Q: The target is the transglycosylase SLT domain-containing protein of Azospirillum oryzae: MLNGRSHKSSCVCGKRTRIGMALAVAVLSGSIEVGKPAMAFDLGRSAWSKVAAEYGLDPYLLYAVALVESRKGKEGGIAPSPFAIATASQSFQPSGREEAIRILDREMRNGRNVAIGLMQISLKDHGRQVEHAVDLFDPLKNLRLGARVLNEGLQTDHPEIAVRIGRYNAWQRTDVARLYGQRVLGVCGRLRQLARASGARVRPSLCESAFVAQQKVGNP

The starting minibinder is: MKKKKYLVLLKILYKGEWLNFAPFIVDEDNLEKFLKKLEKLIKKYSKKKIEKVRVSIEEVDDDPFFDDFYSPEDLIEWMFEADFNL

A: All structures and binding outcomes here are computed predictions, not assay results.

Q: What do K52M and F66M do together?

A: The design underperforms the start in silico. Binder K52 loses the charge behind its salt bridge to target E33, while F66 only grazes target L194 to begin with. No reliable pose emerges, and neither edit can be blamed alone.

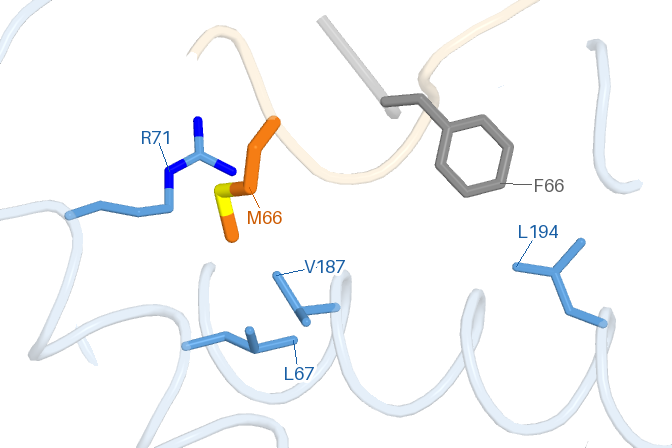
F66M overlaid on the earlier pose, with the old side chain gray, the new one orange, and target L67, R71, V187 and L194 blue. Throughout, dashed lines are the polar contacts of just the one model drawn; a bond that most other predictions lack is treated as absent in the text.

Q: And L19E with F69D?

A: The pair is expected to reduce affinity. Binder L19 only brushes target R45, but F69, in the second helix, rests against target L67 and R71. Trading that ring for a short acid may remove useful packing, though the edits are untested separately and the pose is uncertain.

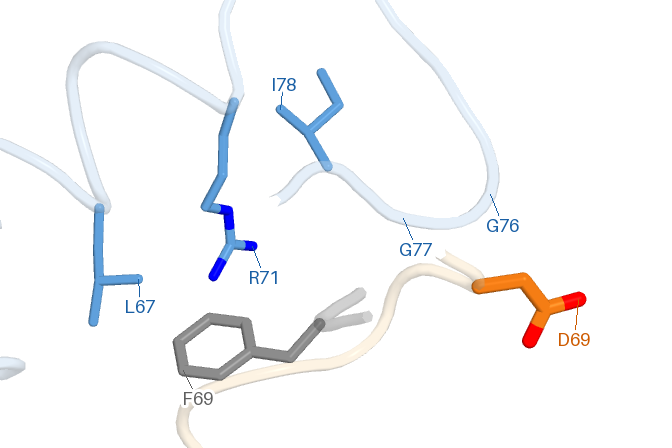
F69D overlaid on the earlier pose near target L67 and R71.

Q: What about W78K, in the third helix?

A: It underperforms badly in silico. The tryptophan lies against target W48, P82, L118 and P139, a nonpolar patch that probably suits a charged lysine poorly. The variant has no dependable pose.

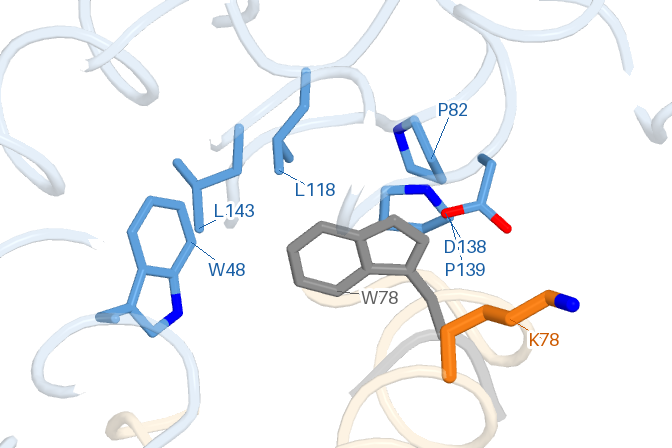
W78K beside target W48, P82, L118 and P139.

Q: How does D67E fare?

A: Predicted affinity is about unchanged. The pose moves, but neither acid keeps a steady contact with the target, and the start remains the running best.

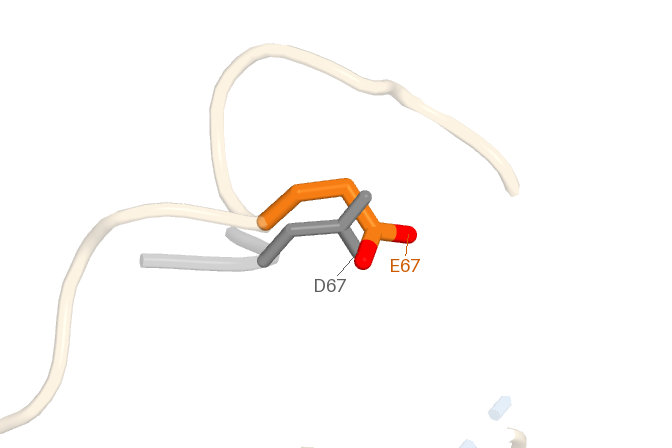
D67E, with no target residue close enough to draw.

Q: What happens with M79Y?

A: Affinity is expected to fall. The binder's flexible methionine sits against target W48, where a rigid ring may fit less easily, but no trustworthy pose is available to check this.

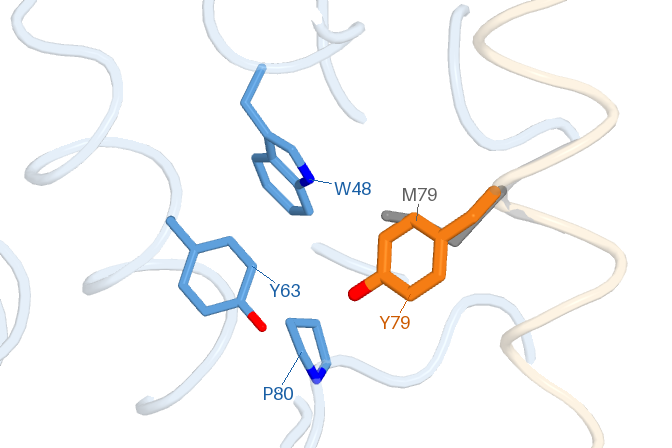
M79Y near target W48, Y63 and P80.

Q: And D68N with L75Q?

A: This design outperforms the start in silico and becomes the running best, carrying both edits forward. Binder position 68 gives up its salt bridge to target R71, and position 75 its packing on target P80. As the pose shifts, binder F69 gains target Y63, and binder P72 moves from target A79 to I78. Binder P23 loses a hydrogen bond to target Y63, and W78 leaves target W48. These mixed changes do not clearly explain the gain or single out either edit.

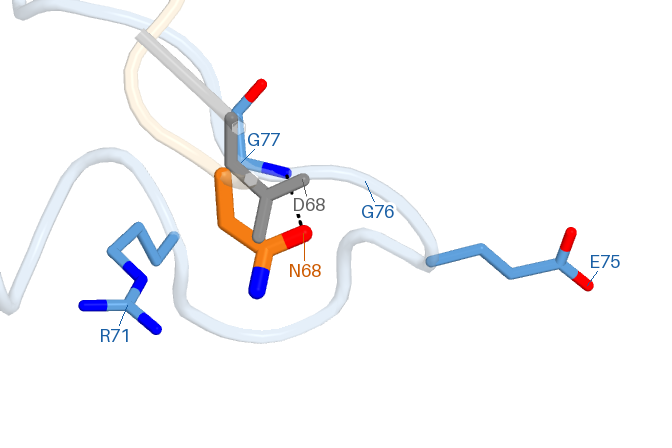
D68N near target R71, E75, G76 and G77.

Q: What does F69N do?

A: It is expected to reduce affinity sharply. The binder's ring now lies against target Y63 and L67, and the small polar replacement yields no reliable pose. Together with the earlier F69D design, this suggests a need for nonpolar bulk.

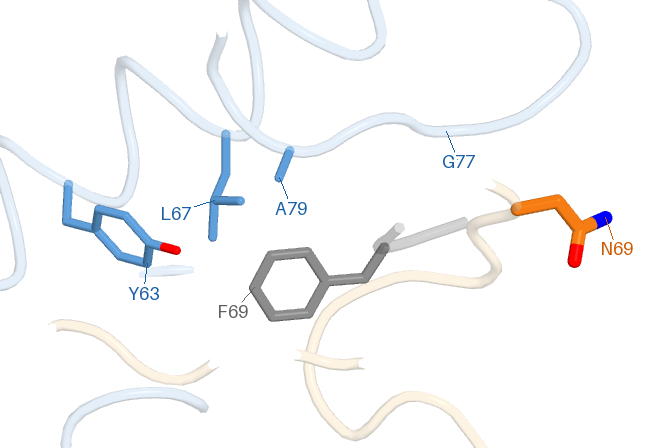
F69N overlaid on the earlier pose near target Y63 and L67.

Q: How about E32K, in the first helix?

A: In silico, it underperforms by a wide margin. Binder E32 forms a salt bridge with target R18, so reversing its charge probably turns attraction into repulsion. The pose becomes uncertain.

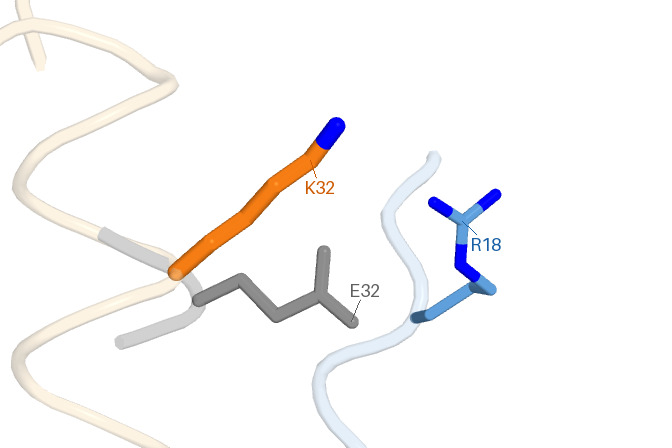
E32K overlaid on the earlier pose beside target R18.

Q: And K4G with E39Y?

A: Together they are expected to reduce affinity. Glycine removes a positive charge near target K15, but tyrosine fails to keep binder E39's packing on target V25. In the shifted pose, binder Y70 gains target G77 while P72 loses target I78. Each edit's share is unknown.

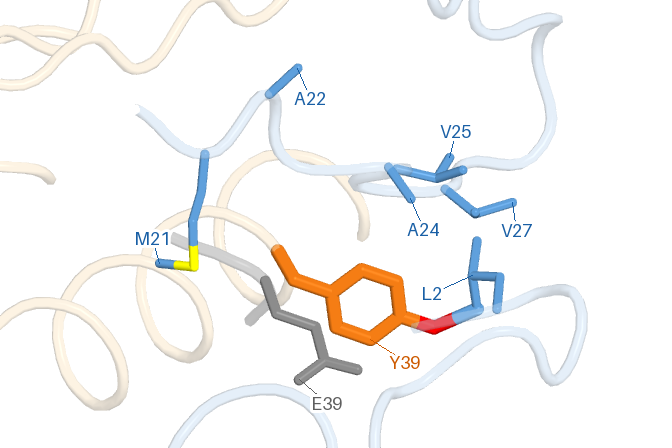
E39Y near target M21, A22 and V25.

Q: What about N85D, near the binder's end?

A: It underperforms the running best in silico. Both side chains only skim target L140, so local contacts explain little. The pose shifts: binder W78 regains target W48 and hydrogen-bonds to target P80's backbone, but binder F69, Y70 and P72 lose contacts with target Y63, A79 and I78, respectively.

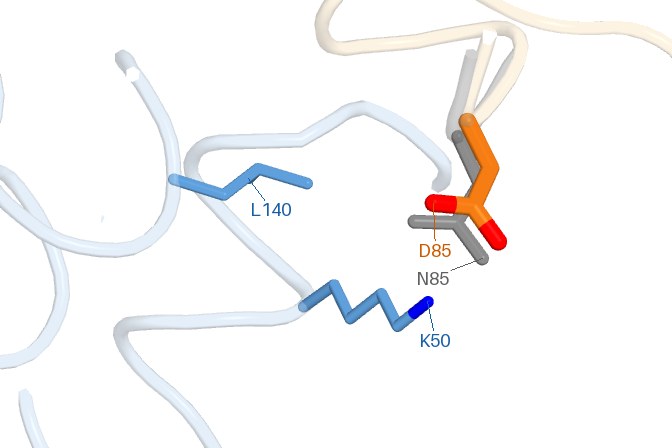
N85D near target K50 and L140.

Q: How do P23H and K52R fare together?

A: A large drop in affinity is expected, and no dependable pose emerges. Binder P23 nestles against target F41 and Y63, whereas K52 now only grazes target S31 and E33. Losing the compact proline is a plausible cause, but that edit is not isolated.

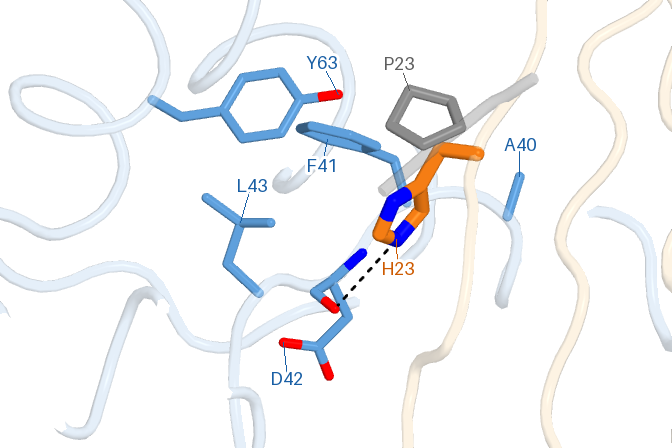
P23H near target F41, D42 and Y63.

Q: What does I25V do, in the third strand?

A: It strongly outperforms the running best in silico and takes its place. Neither side chain steadily touches the target, so the effect is probably indirect. In the shifted pose, binder D67 and N68 form backbone-to-backbone hydrogen bonds with target I78 and A79, and binder A82 meets target P82, while binder Y70 stops packing on target I78. The smaller valine may let the binder settle differently.

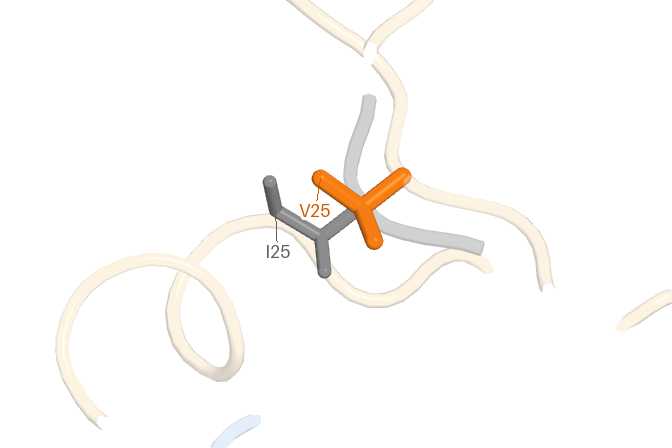
I25V, with no target residue close enough to draw.

Q: And E51K with R54K, in the fourth strand?

A: The design is expected to reduce affinity. Binder position 51 stays peripheral, and K54 keeps the salt bridge to target E33 and the contact with target M39, though it no longer packs on E33. Elsewhere, binder L35, D67 and A82 lose their contacts with target A22, I78 and P82. Either edit could be responsible.

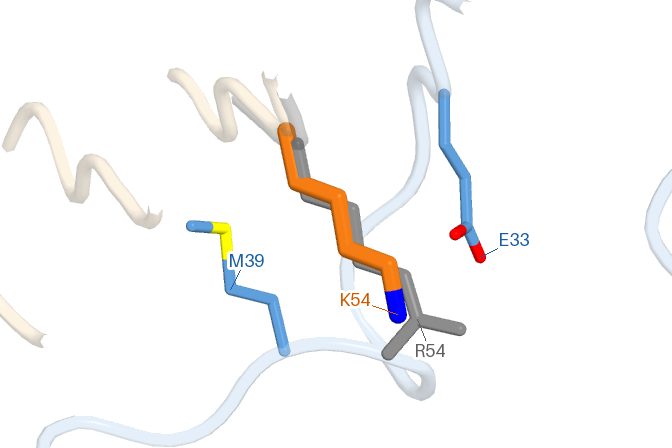
R54K beside target E33 and M39.

Q: What happens with F65W?

A: It underperforms severely in silico. Binder F65 sits against target R190 and L191, and the larger tryptophan may not fit, although the pose is too uncertain to show that.

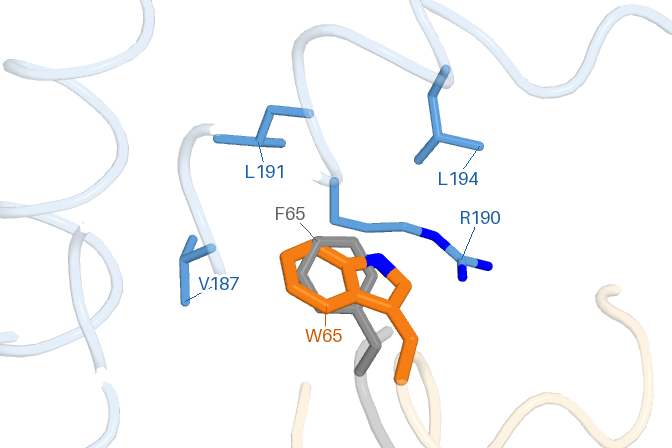
F65W near target V187, R190, L191 and L194.

Q: How about R54Y with E59D?

A: These edits are expected to reduce affinity greatly. Binder Y54 touches target E33, K36 and M39, but a hydrogen bond replaces the salt bridge to E33. Binder D59 only brushes target R16 and T17. Binder F65 and Y70 gain contacts as the pose moves, while the backbone bonds from binder D67 and N68 disappear. Those losses may matter more, but cannot be assigned to one edit.

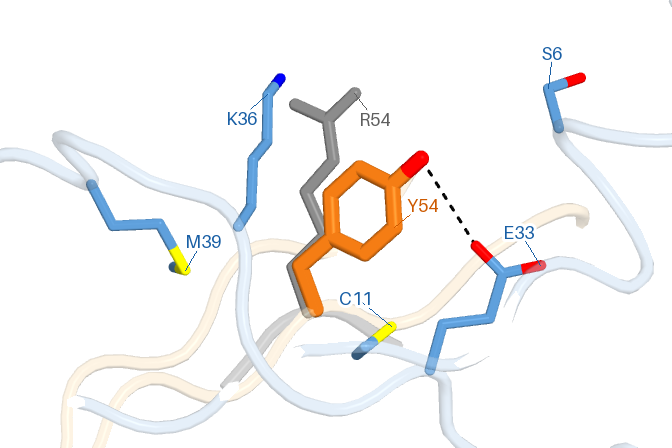
R54Y near target E33, K36 and M39.

Q: And L9V, in the first strand?

A: In silico, it heavily underperforms the running best. Leucine reaches target M39 and F41, while valine meets only target A40. Binder P23 also loses target Y63, L35 loses target A22, and D67 loses its bond to target I78. The shorter side chain seems unable to hold the same pose.

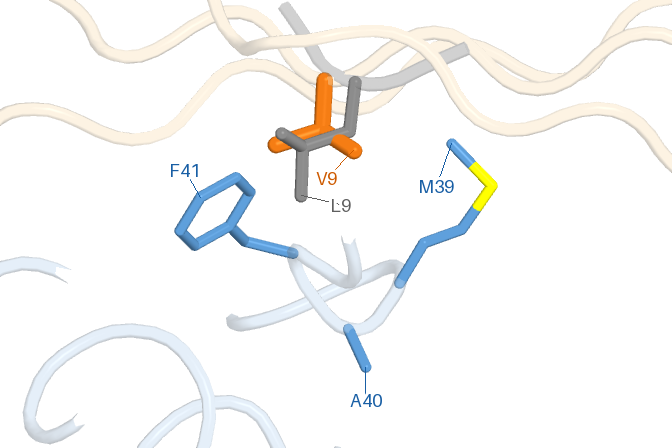
L9V beside target M39, A40 and F41.

Q: Which design is best overall?

A: The one carrying D68N, L75Q and I25V. It far outperforms the start in silico, with a confidently predicted interface.

Its sequence is: MKKKKYLVLLKILYKGEWLNFAPFVVDEDNLEKFLKKLEKLIKKYSKKKIEKVRVSIEEVDDDPFFDNFYSPEDQIEWMFEADFNL

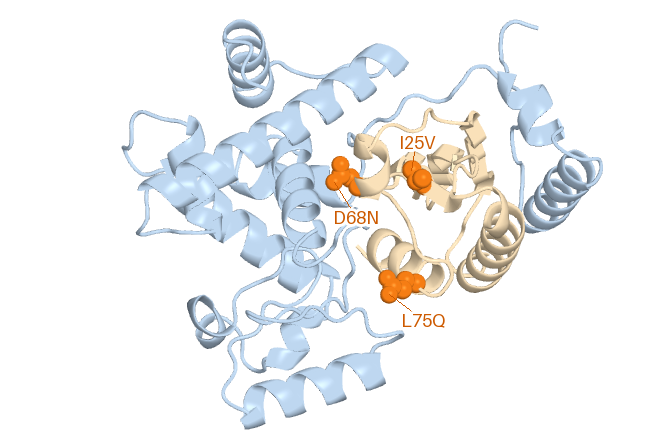
The final complex, with the target pale blue, the binder pale orange and side chains that differ from the start as orange spheres.

Q: What does this target want from a binder?

A: The predictions favor well-fitted nonpolar side chains: leucine at binder position 9 against target M39 and F41, phenylalanine at 65 against target R190 and L191, and phenylalanine at 69 against target Y63, L67 and L191. They also favor tryptophan at 78, which ends up against target F83, S95 and G96, and methionine over tyrosine at 79.

Binder E32 supplies the acid for target R18. Evidence from paired edits more tentatively supports binder P23 against target F41 and Y63, and binder R54 opposite target E33. Valine at 25 is preferred, apparently for a pose in which the binder's backbone pairs with target I78 and A79. In that pose, binder N68 hydrogen-bonds to target R71, and binder Q75 to the backbone of target Q93.

On the binder, the predictions argue against shortening L9, enlarging F65, putting small polar residues at 69, placing lysine at 32 or 78, or introducing aspartate at 85.